Substitutions in an antibody Fv modelled against a Pantoea YicS family protein

The binder covered a largely helical surface of the Pantoea YicS family protein, where exposed leucines lay among polar and charged side chains, bordered by loops. All structures and all effects of substitutions were computed predictions, not measurements.

Target: MPAHRKFSMANSAYENLAFALRQQTITDDLRQKCQIPATVTDEQLRTRFLNSTHDNSAVLSAVKALTENNQQRYQTSLHQVNCPE

Starting Fv: VH: DVQLQESGPSLVKPSQTLSLTCSVTGDSISNNFSSWIRKFPGNRLEYMGYVDPNGDTEYNPSLKSRISITRDTSKNQYYLDLNSVTTEDTATYYCANNLFKYWGQGTLVTVSA VL: DIVLTQSPATLSVTPGNSVSLSCRASQSIFRFLHWYQQKSHESPRLLIKAGYTLQSGIPSRFSGSGSGTDFTLSINSVETEDFGMYFCQQLATEILTFGGGTKLEIK

Folding the sequences together gives this model.
Amino acid sequence: MPAHRKFSMANSAYENLAFALRQQTITDDLRQKCQIPATVTDEQLRTRFLNSTHDNSAVLSAVKALTENNQQRYQTSLHQVNCPE
Amino acid sequence: DVQLQESGPSLVKPSQTLSLTCSVTGDSISNNFSSWIRKFPGNRLEYMGYVDPNGDTEYNPSLKSRISITRDTSKNQYYLDLNSVTTEDTATYYCANNLFKYWGQGTLVTVSA
Amino acid sequence: DIVLTQSPATLSVTPGNSVSLSCRASQSIFRFLHWYQQKSHESPRLLIKAGYTLQSGIPSRFSGSGSGTDFTLSINSVETEDFGMYFCQQLATEILTFGGGTKLEIK
């Protein structure tokens, strides 16, 4: 499944619990990195990062790194993410 | 706030089916992974299985021939059936959801003749 | 199945001191390990998600570290309410498993 689709999936579209956990992990890390308040839902957060007019390649690279269990690439990609307004 | 509560019998005879209910308030089970976990005497925890947002189930292979997890989204409840119990099934049974963020209080089920 | 080995089995500590609890996996689980606290007659309470994400409402004296096979839960300046059982859980595979627990008790 393409990284863009995996990141944007709603909870009811999760393939299994491991997928749900990975989706939640990057969502939590992005929330912390960009100081996004709890009043923004996880789905709204993911939409903001994917609908940005800015380059979202770092977010998609981070999703791919989590799918591949690659911690170093995940941290590098996460550091490169631009926070949306 | 999300709350889970287990209910069902506290005593079940060997060879019978153990049946428990998890009642959930504060969030819909239709959008969550709904799990059962048990804790044996001696503090050993065992994951039993889940039903997912689509109503599909995954079970611990050690239980797969005896376990059934079902749900009723209109009542916001999900259920555990464990067939053919023995004294080794004596445990405290927990329901948990939202990727184990929320747990019920637990209910002790004793299997005894 | 992935075996999680927690050590020590029992850890005695004087309130105010800091402790570290170990959880070791039989194979790599990347970072997909949860830490729980369970006090007598209570349900497990999720402390740390996915290796190091502190849950809302959990005091900042708790932290998680490690990846791969070796994981640590750290408690800085243990308080009297912290005594009880601590469990790790791996969620890297569909056959979820728990560690045997560490009992944290007053010295």

Binder residues are marked HC (heavy chain) or LC (light chain), and unmarked residues belong to the target. Numbering is sequential along each chain. Each design was built on, and compared with, the parent sequence, meaning the best one so far.

The first design was LC Phe30Asn + Phe32Trp + Leu91Ala. LC Phe30 had rested against Leu66 and Asn69 to Gln71, LC Phe32 against Leu21 and Arg22, and LC Leu91 against Leu21. It scored far below the parent sequence. LC Asn30 and LC Trp32 hydrogen-bonded to Asn69, and LC Ala91 still touched Leu21. Shrinking two nonpolar side chains may have cost more than those bonds returned.

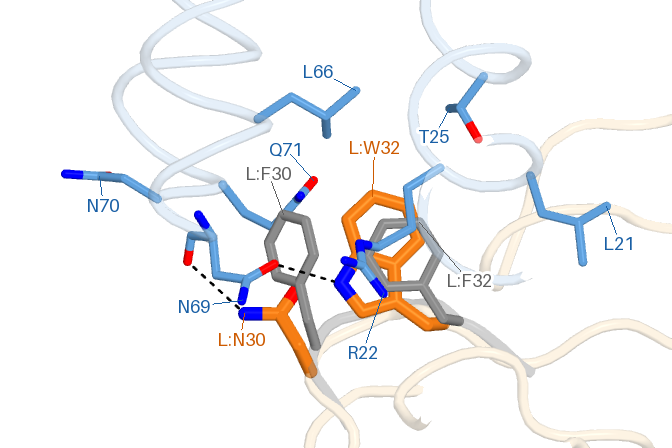
LC Phe32Trp and Phe30Asn near Arg22, Leu66 and Asn69, with old side chains gray, new ones orange and target residues blue. The close-ups each come from a single predicted structure, whose polar contacts are dashed; the description keeps to bonds found in a majority of the models.

HC Phe33His + Asn54Asp + Leu99Gly followed. HC Phe33 had covered Tyr14, Asn16, Leu17 and Ala20, HC Asn54 had bonded to the Ser12 backbone, and HC Leu99 had met Leu17, Ala20 and Gln24. The design ranked far worse and could not be placed reliably on the target, possibly because nonpolar cover over Leu17 and Ala20 was removed.

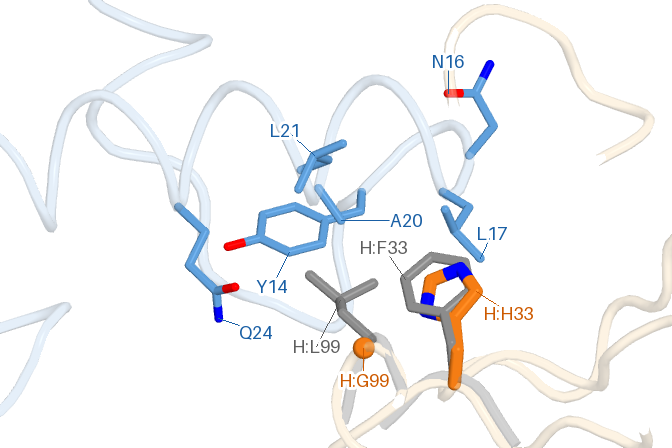
HC Phe33His and Leu99Gly overlaid on the parent pose near Leu17, Ala20 and Gln24.

HC Glu58Asn altered a CDR-H2 residue with no consistent target contact. The ranking was essentially unchanged. The asparagine also stayed clear, suggesting that this charge mattered little.

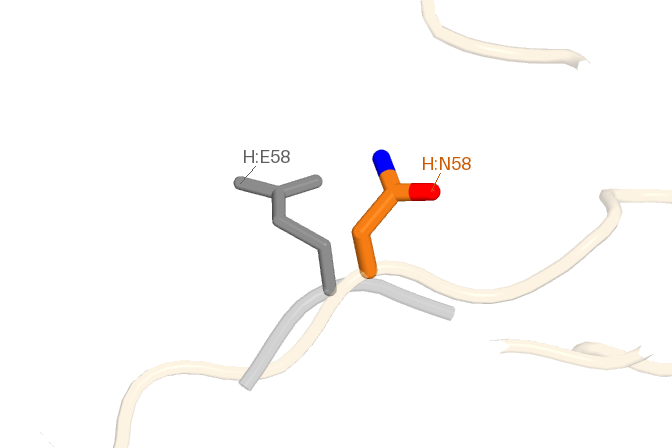
HC Glu58Asn, with no target residue close enough to draw.

LC Phe30His replaced the ring lying against Leu66 and Asn69 to Gln71. It scored level with the parent sequence. Histidine touched and hydrogen-bonded to Asn69, perhaps offsetting the lost packing.

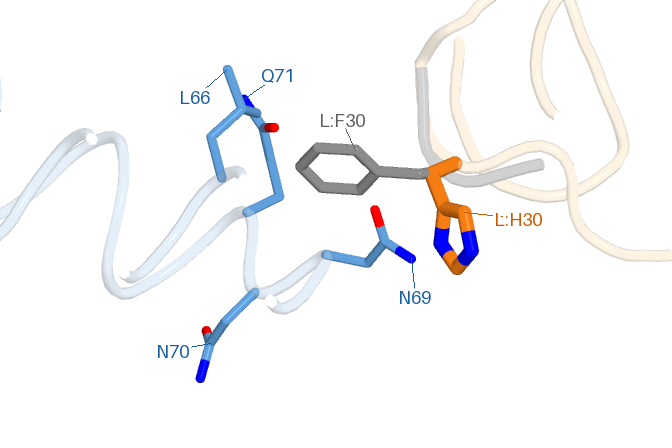
LC Phe30His beside Leu66, Asn69 and Gln71.

LC Leu91Tyr changed the CDR-L3 residue that contacted Leu21. This design outperformed in silico and became the parent sequence. Tyrosine lay against both Leu21 and Arg22, and its backbone bonded to Arg22, while HC Phe100 also reached Leu21. The broader ring probably filled the space along this helix more fully.

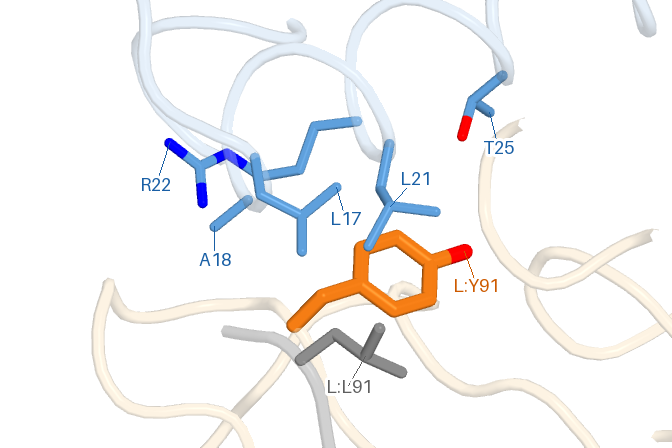
LC Leu91Tyr beside Leu21, Arg22 and Thr25.

Next came HC Phe33Tyr + LC Phe32Leu + LC Leu96Phe. In the parent sequence, HC Phe33 touched Asn16, Leu17 and Ala20, LC Phe32 touched Arg22 and Leu66, and LC Leu96 touched Leu17. The combination was predicted to strengthen binding, and all three substitutions were carried forward. HC Tyr33 added packing on Glu15 and a bond to its backbone, LC Leu32 kept Arg22, and LC Phe96 spanned Leu17, Ala18 and Leu21. LC Tyr91 also bonded to Thr25. Wider nonpolar cover and the new bonds may both have helped, but no substitution was isolated.

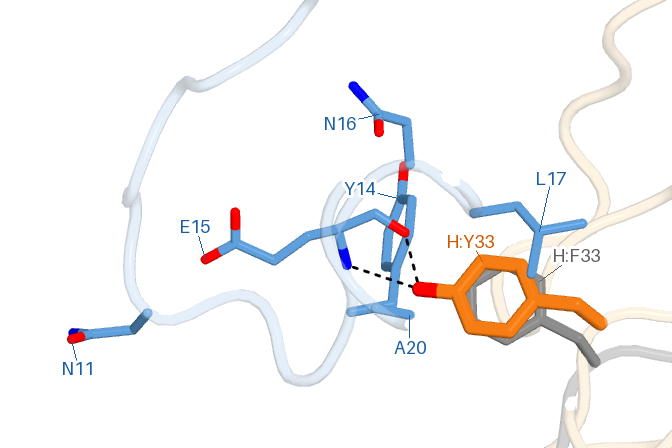
HC Phe33Tyr beside Glu15, Asn16, Leu17 and Ala20.

LC Tyr52Lys replaced a CDR-L2 ring that only grazed Asp29 and Gln75. It ranked better and was retained. Lysine hydrogen-bonded to Gln32, and LC Leu32 now reached Leu66. A flexible, positive side chain plausibly suited the acidic surroundings, although it formed no salt bridge.

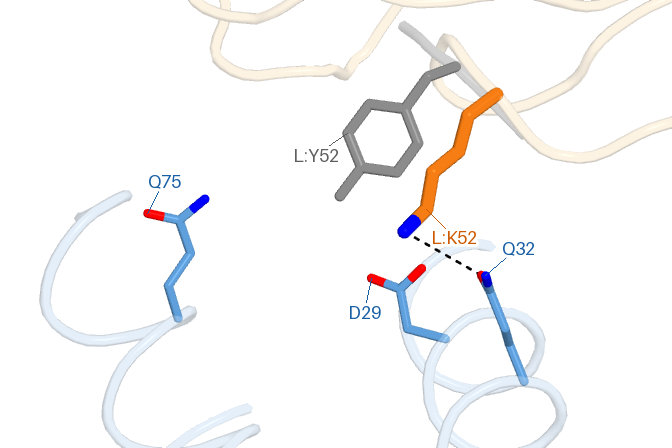
LC Tyr52Lys near Asp29, Gln32 and Gln75.

LC Tyr91Trp enlarged the ring that packed against Leu21 and bonded to Thr25. The design scored about the same. Tryptophan contacted Leu21 and Arg22 without the Thr25 bond, suggesting that aromatic bulk mattered more than the hydroxyl.

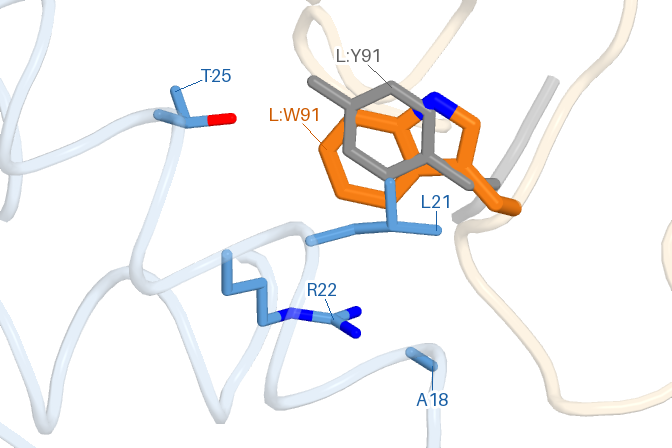
LC Tyr91Trp beside Leu21, Arg22 and Thr25.

In HC Tyr50Trp + LC Lys52Tyr + LC Thr53Arg, the outgoing residues had, respectively, touched Leu17 and bonded to its backbone, bonded to Gln32, and rested on Asp28. The design underperformed in silico. HC Trp50 contacted Asn16 and Leu17 but lacked the backbone bond. LC Tyr52 bonded to Asp29 and Gln32, while LC Arg53 bonded to Asp28 and Gln32 and formed a salt bridge with Asp29. These exposed polar contacts, which compete with water, may not have repaid the loss of the lysine and the Leu17 bond.

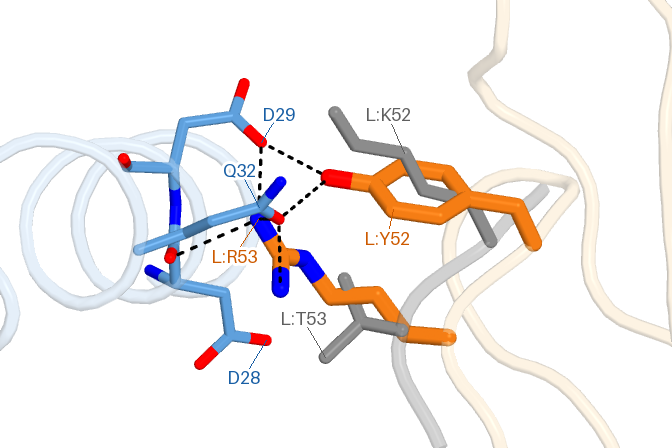
LC Thr53Arg and Lys52Tyr near Asp28, Asp29 and Gln32.

HC Pro53Thr exchanged a CDR-H2 proline that leaned on Tyr14. Predicted binding was little affected. Threonine made no lasting contact, so this packing appeared dispensable.

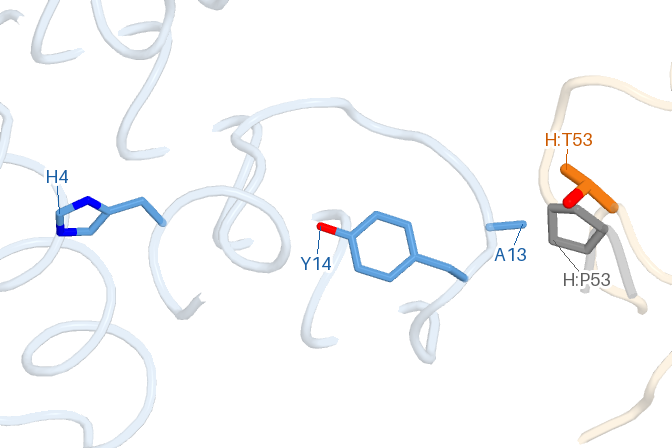
HC Pro53Thr near Ala13 and Tyr14.

LC Ala92Ser added a hydroxyl to a residue whose backbone bonded to Arg22. It ranked alongside the parent sequence. The bond persisted, as expected for one that does not involve the side chain.

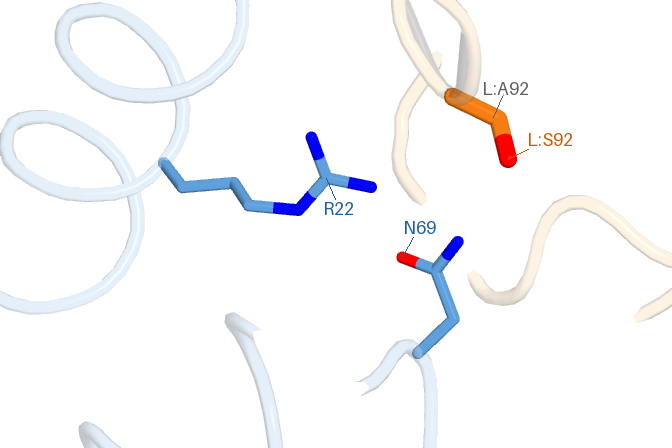
LC Ala92Ser near Arg22 and Asn69.

HC Tyr33Trp + LC Phe30Tyr + LC Leu32Glu was then modelled. HC Tyr33 had covered Glu15 to Leu17 and Ala20, LC Phe30 had met Leu66, Gln71, Tyr74 and Gln75, and LC Leu32 had met Arg22 and Leu66. The design fell far below the parent sequence, and its placement was uncertain. A charge beside Leu66 or crowding by the tryptophan could have been responsible.

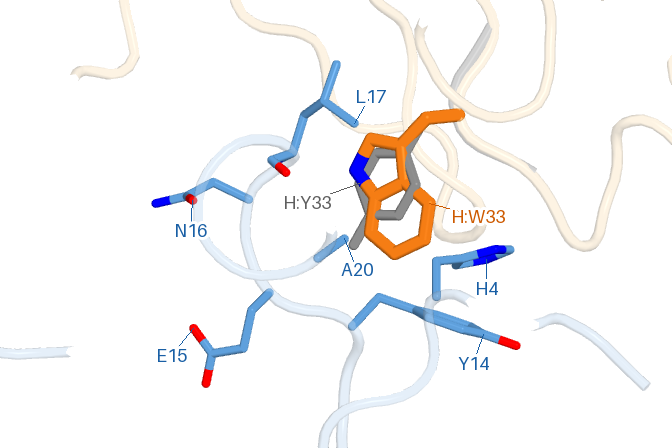
HC Tyr33Trp overlaid on the parent pose near Glu15, Asn16 and Leu17.

LC Tyr91Val put a short, branched side chain in place of the ring contacting Leu21 and Thr25. It was predicted to weaken binding. Valine touched only Leu21, and the bonds from LC Lys52 to Gln32 and LC Glu94 to Asn16 disappeared. Like the earlier leucine, it probably filled this site less well than an aromatic ring.

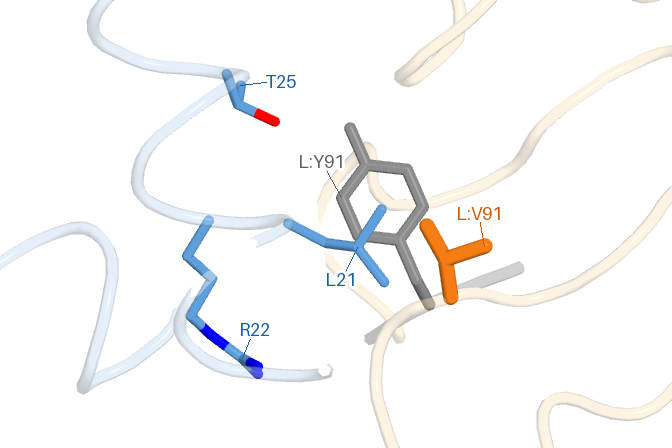
LC Tyr91Val beside Leu21, Arg22 and Thr25.

HC Pro53Gln revisited the proline next to Tyr14. The ranking hardly moved. Glutamine only brushed Asn11 to Ala13, again consistent with a tolerant edge position.

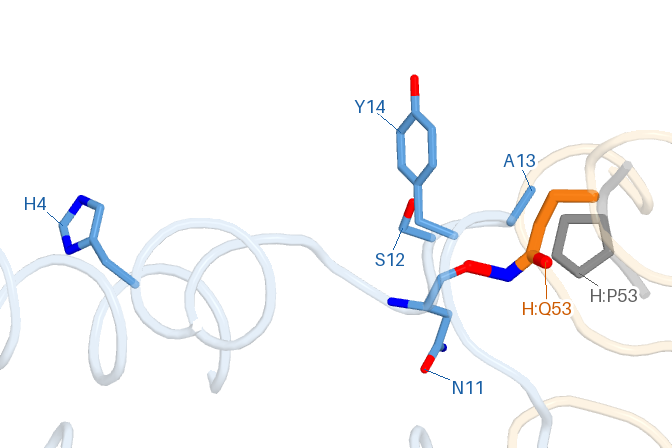
HC Pro53Gln near Asn11, Ser12, Ala13 and Tyr14.

LC His34Trp + Ala50Lys + Glu94His altered a histidine marginally touching Leu21 and Gln24, an alanine against Thr25, and a glutamate bonded to Asn16. This design ranked far worse, with no dependable binding geometry. The tryptophan and lysine may have been too large for the space facing the helix.

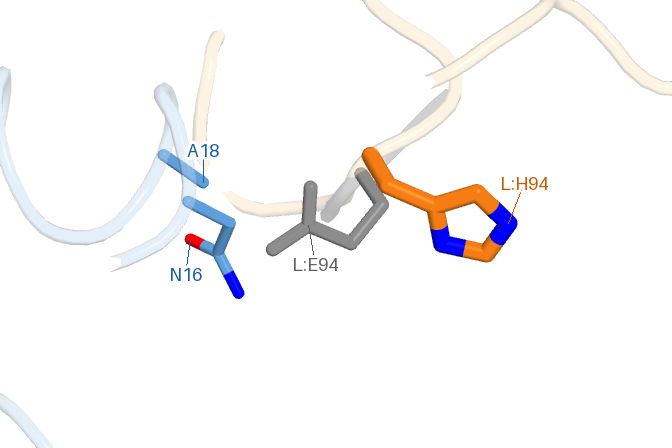
LC Glu94His overlaid on the parent pose near Asn16 and Ala18.

Another design combined HC Tyr50Trp + LC Ser28Tyr + LC Tyr91Val. HC Tyr50 had bonded to the Leu17 backbone, LC Ser28 had skimmed Gln71, and LC Tyr91 had engaged Leu21 and Thr25. It underperformed by a wide margin in silico. LC Tyr28 gained contacts with Asn69 and Gln71, but the bonds to Leu17 and Thr25 were lost, as was that from HC Tyr33 to Glu15. The valine alone had cost less, so the other substitutions probably added to the penalty.

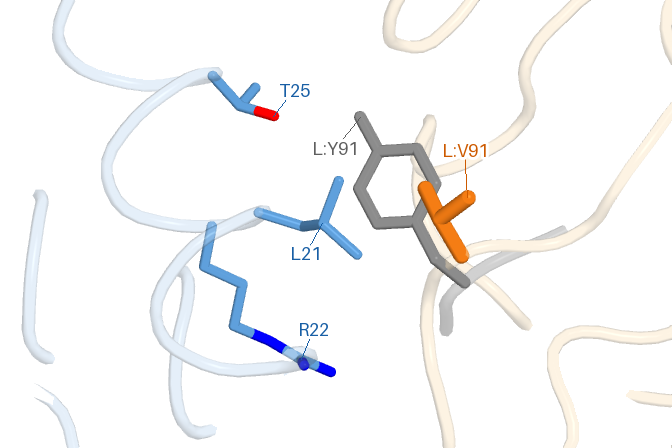
LC Tyr91Val, within the triple substitution, beside Leu21, Arg22 and Thr25.

HC Leu99Asn + LC Phe30Ile + LC Lys52Thr replaced the leucine on Leu21 and Gln24, the ring on Leu66, Gln71, Tyr74 and Gln75, and the lysine bonded to Gln32. It scored far below the parent sequence. The binder shifted, with HC Asn99 meeting Met1 and HC Phe100 leaving Leu17 and Leu21. LC Ile30 stayed on Leu66, while LC Thr52 had no regular partner. Disrupted CDR-H3 packing was a plausible cause, though it was not tested alone.

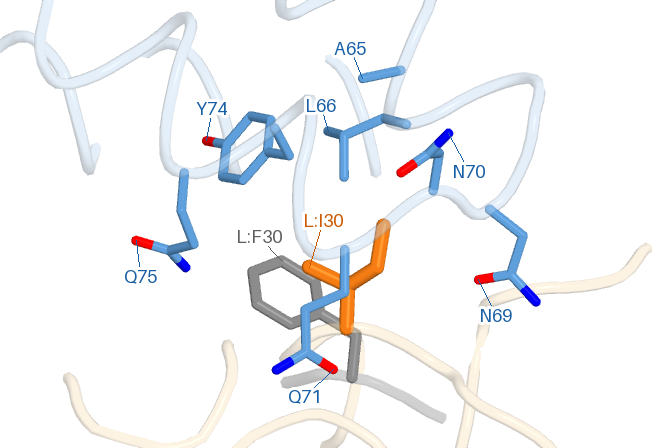
LC Phe30Ile near Leu66, Asn69, Gln71 and Tyr74.

LC Glu94Gln neutralized the residue that touched and hydrogen-bonded to Asn16. No clear change in ranking resulted. Glutamine kept the packing without the bond, suggesting that neither charge nor bond was essential.

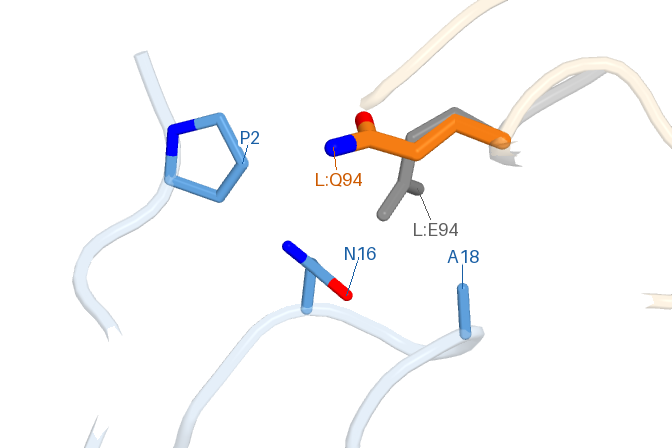
LC Glu94Gln near Asn16 and Ala18.

The best design overall carried HC Phe33Tyr + LC Phe32Leu + LC Tyr52Lys + LC Leu91Tyr + LC Leu96Phe. It ranked far better than the starting Fv, and its interface was predicted with confidence.

Best design: VH: DVQLQESGPSLVKPSQTLSLTCSVTGDSISNNYSSWIRKFPGNRLEYMGYVDPNGDTEYNPSLKSRISITRDTSKNQYYLDLNSVTTEDTATYYCANNLFKYWGQGTLVTVSA VL: DIVLTQSPATLSVTPGNSVSLSCRASQSIFRLLHWYQQKSHESPRLLIKAGKTLQSGIPSRFSGSGSGTDFTLSINSVETEDFGMYFCQQYATEIFTFGGGTKLEIK

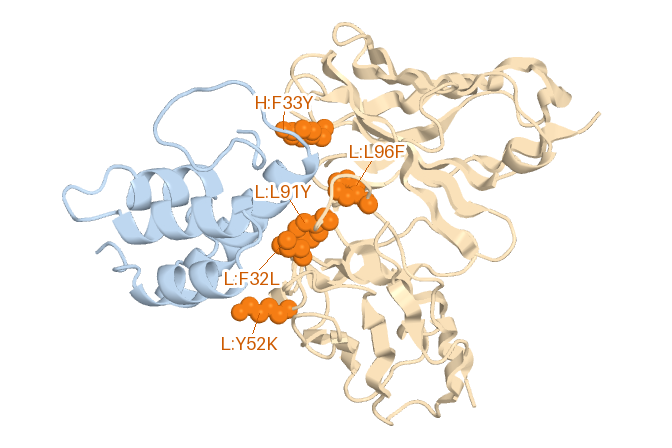
The final complex, with the target pale blue, the binder pale orange and side chains that differ from the start as orange spheres.

The predictions favored nonpolar cover over Leu17 and Leu21, supplied by HC Leu99, HC Phe100, LC Phe96 and an aromatic residue at LC 91, where tyrosine and tryptophan ranked alike. Tyrosines at HC 33 and HC 50 paired packing with bonds to the target backbone, while LC Phe30 and LC Leu32 covered Leu66. Around Asp28, Asp29 and Gln32, the preferred design presented positive side chains: LC Arg31 and LC Lys49 in salt bridges, and LC Lys52 in a hydrogen bond. HC 53, HC 58, LC 92 and LC 94 tolerated the single substitutions tried, as did LC 30 with histidine. The predictions disfavored a small side chain at LC 91. On the weaker evidence of combined substitutions, they also argued against glycine or asparagine at HC 99, a charge at LC 32, added bulk at HC 33, HC 50, LC 34 or LC 50, and trading central packing for hydrogen bonds at the rim.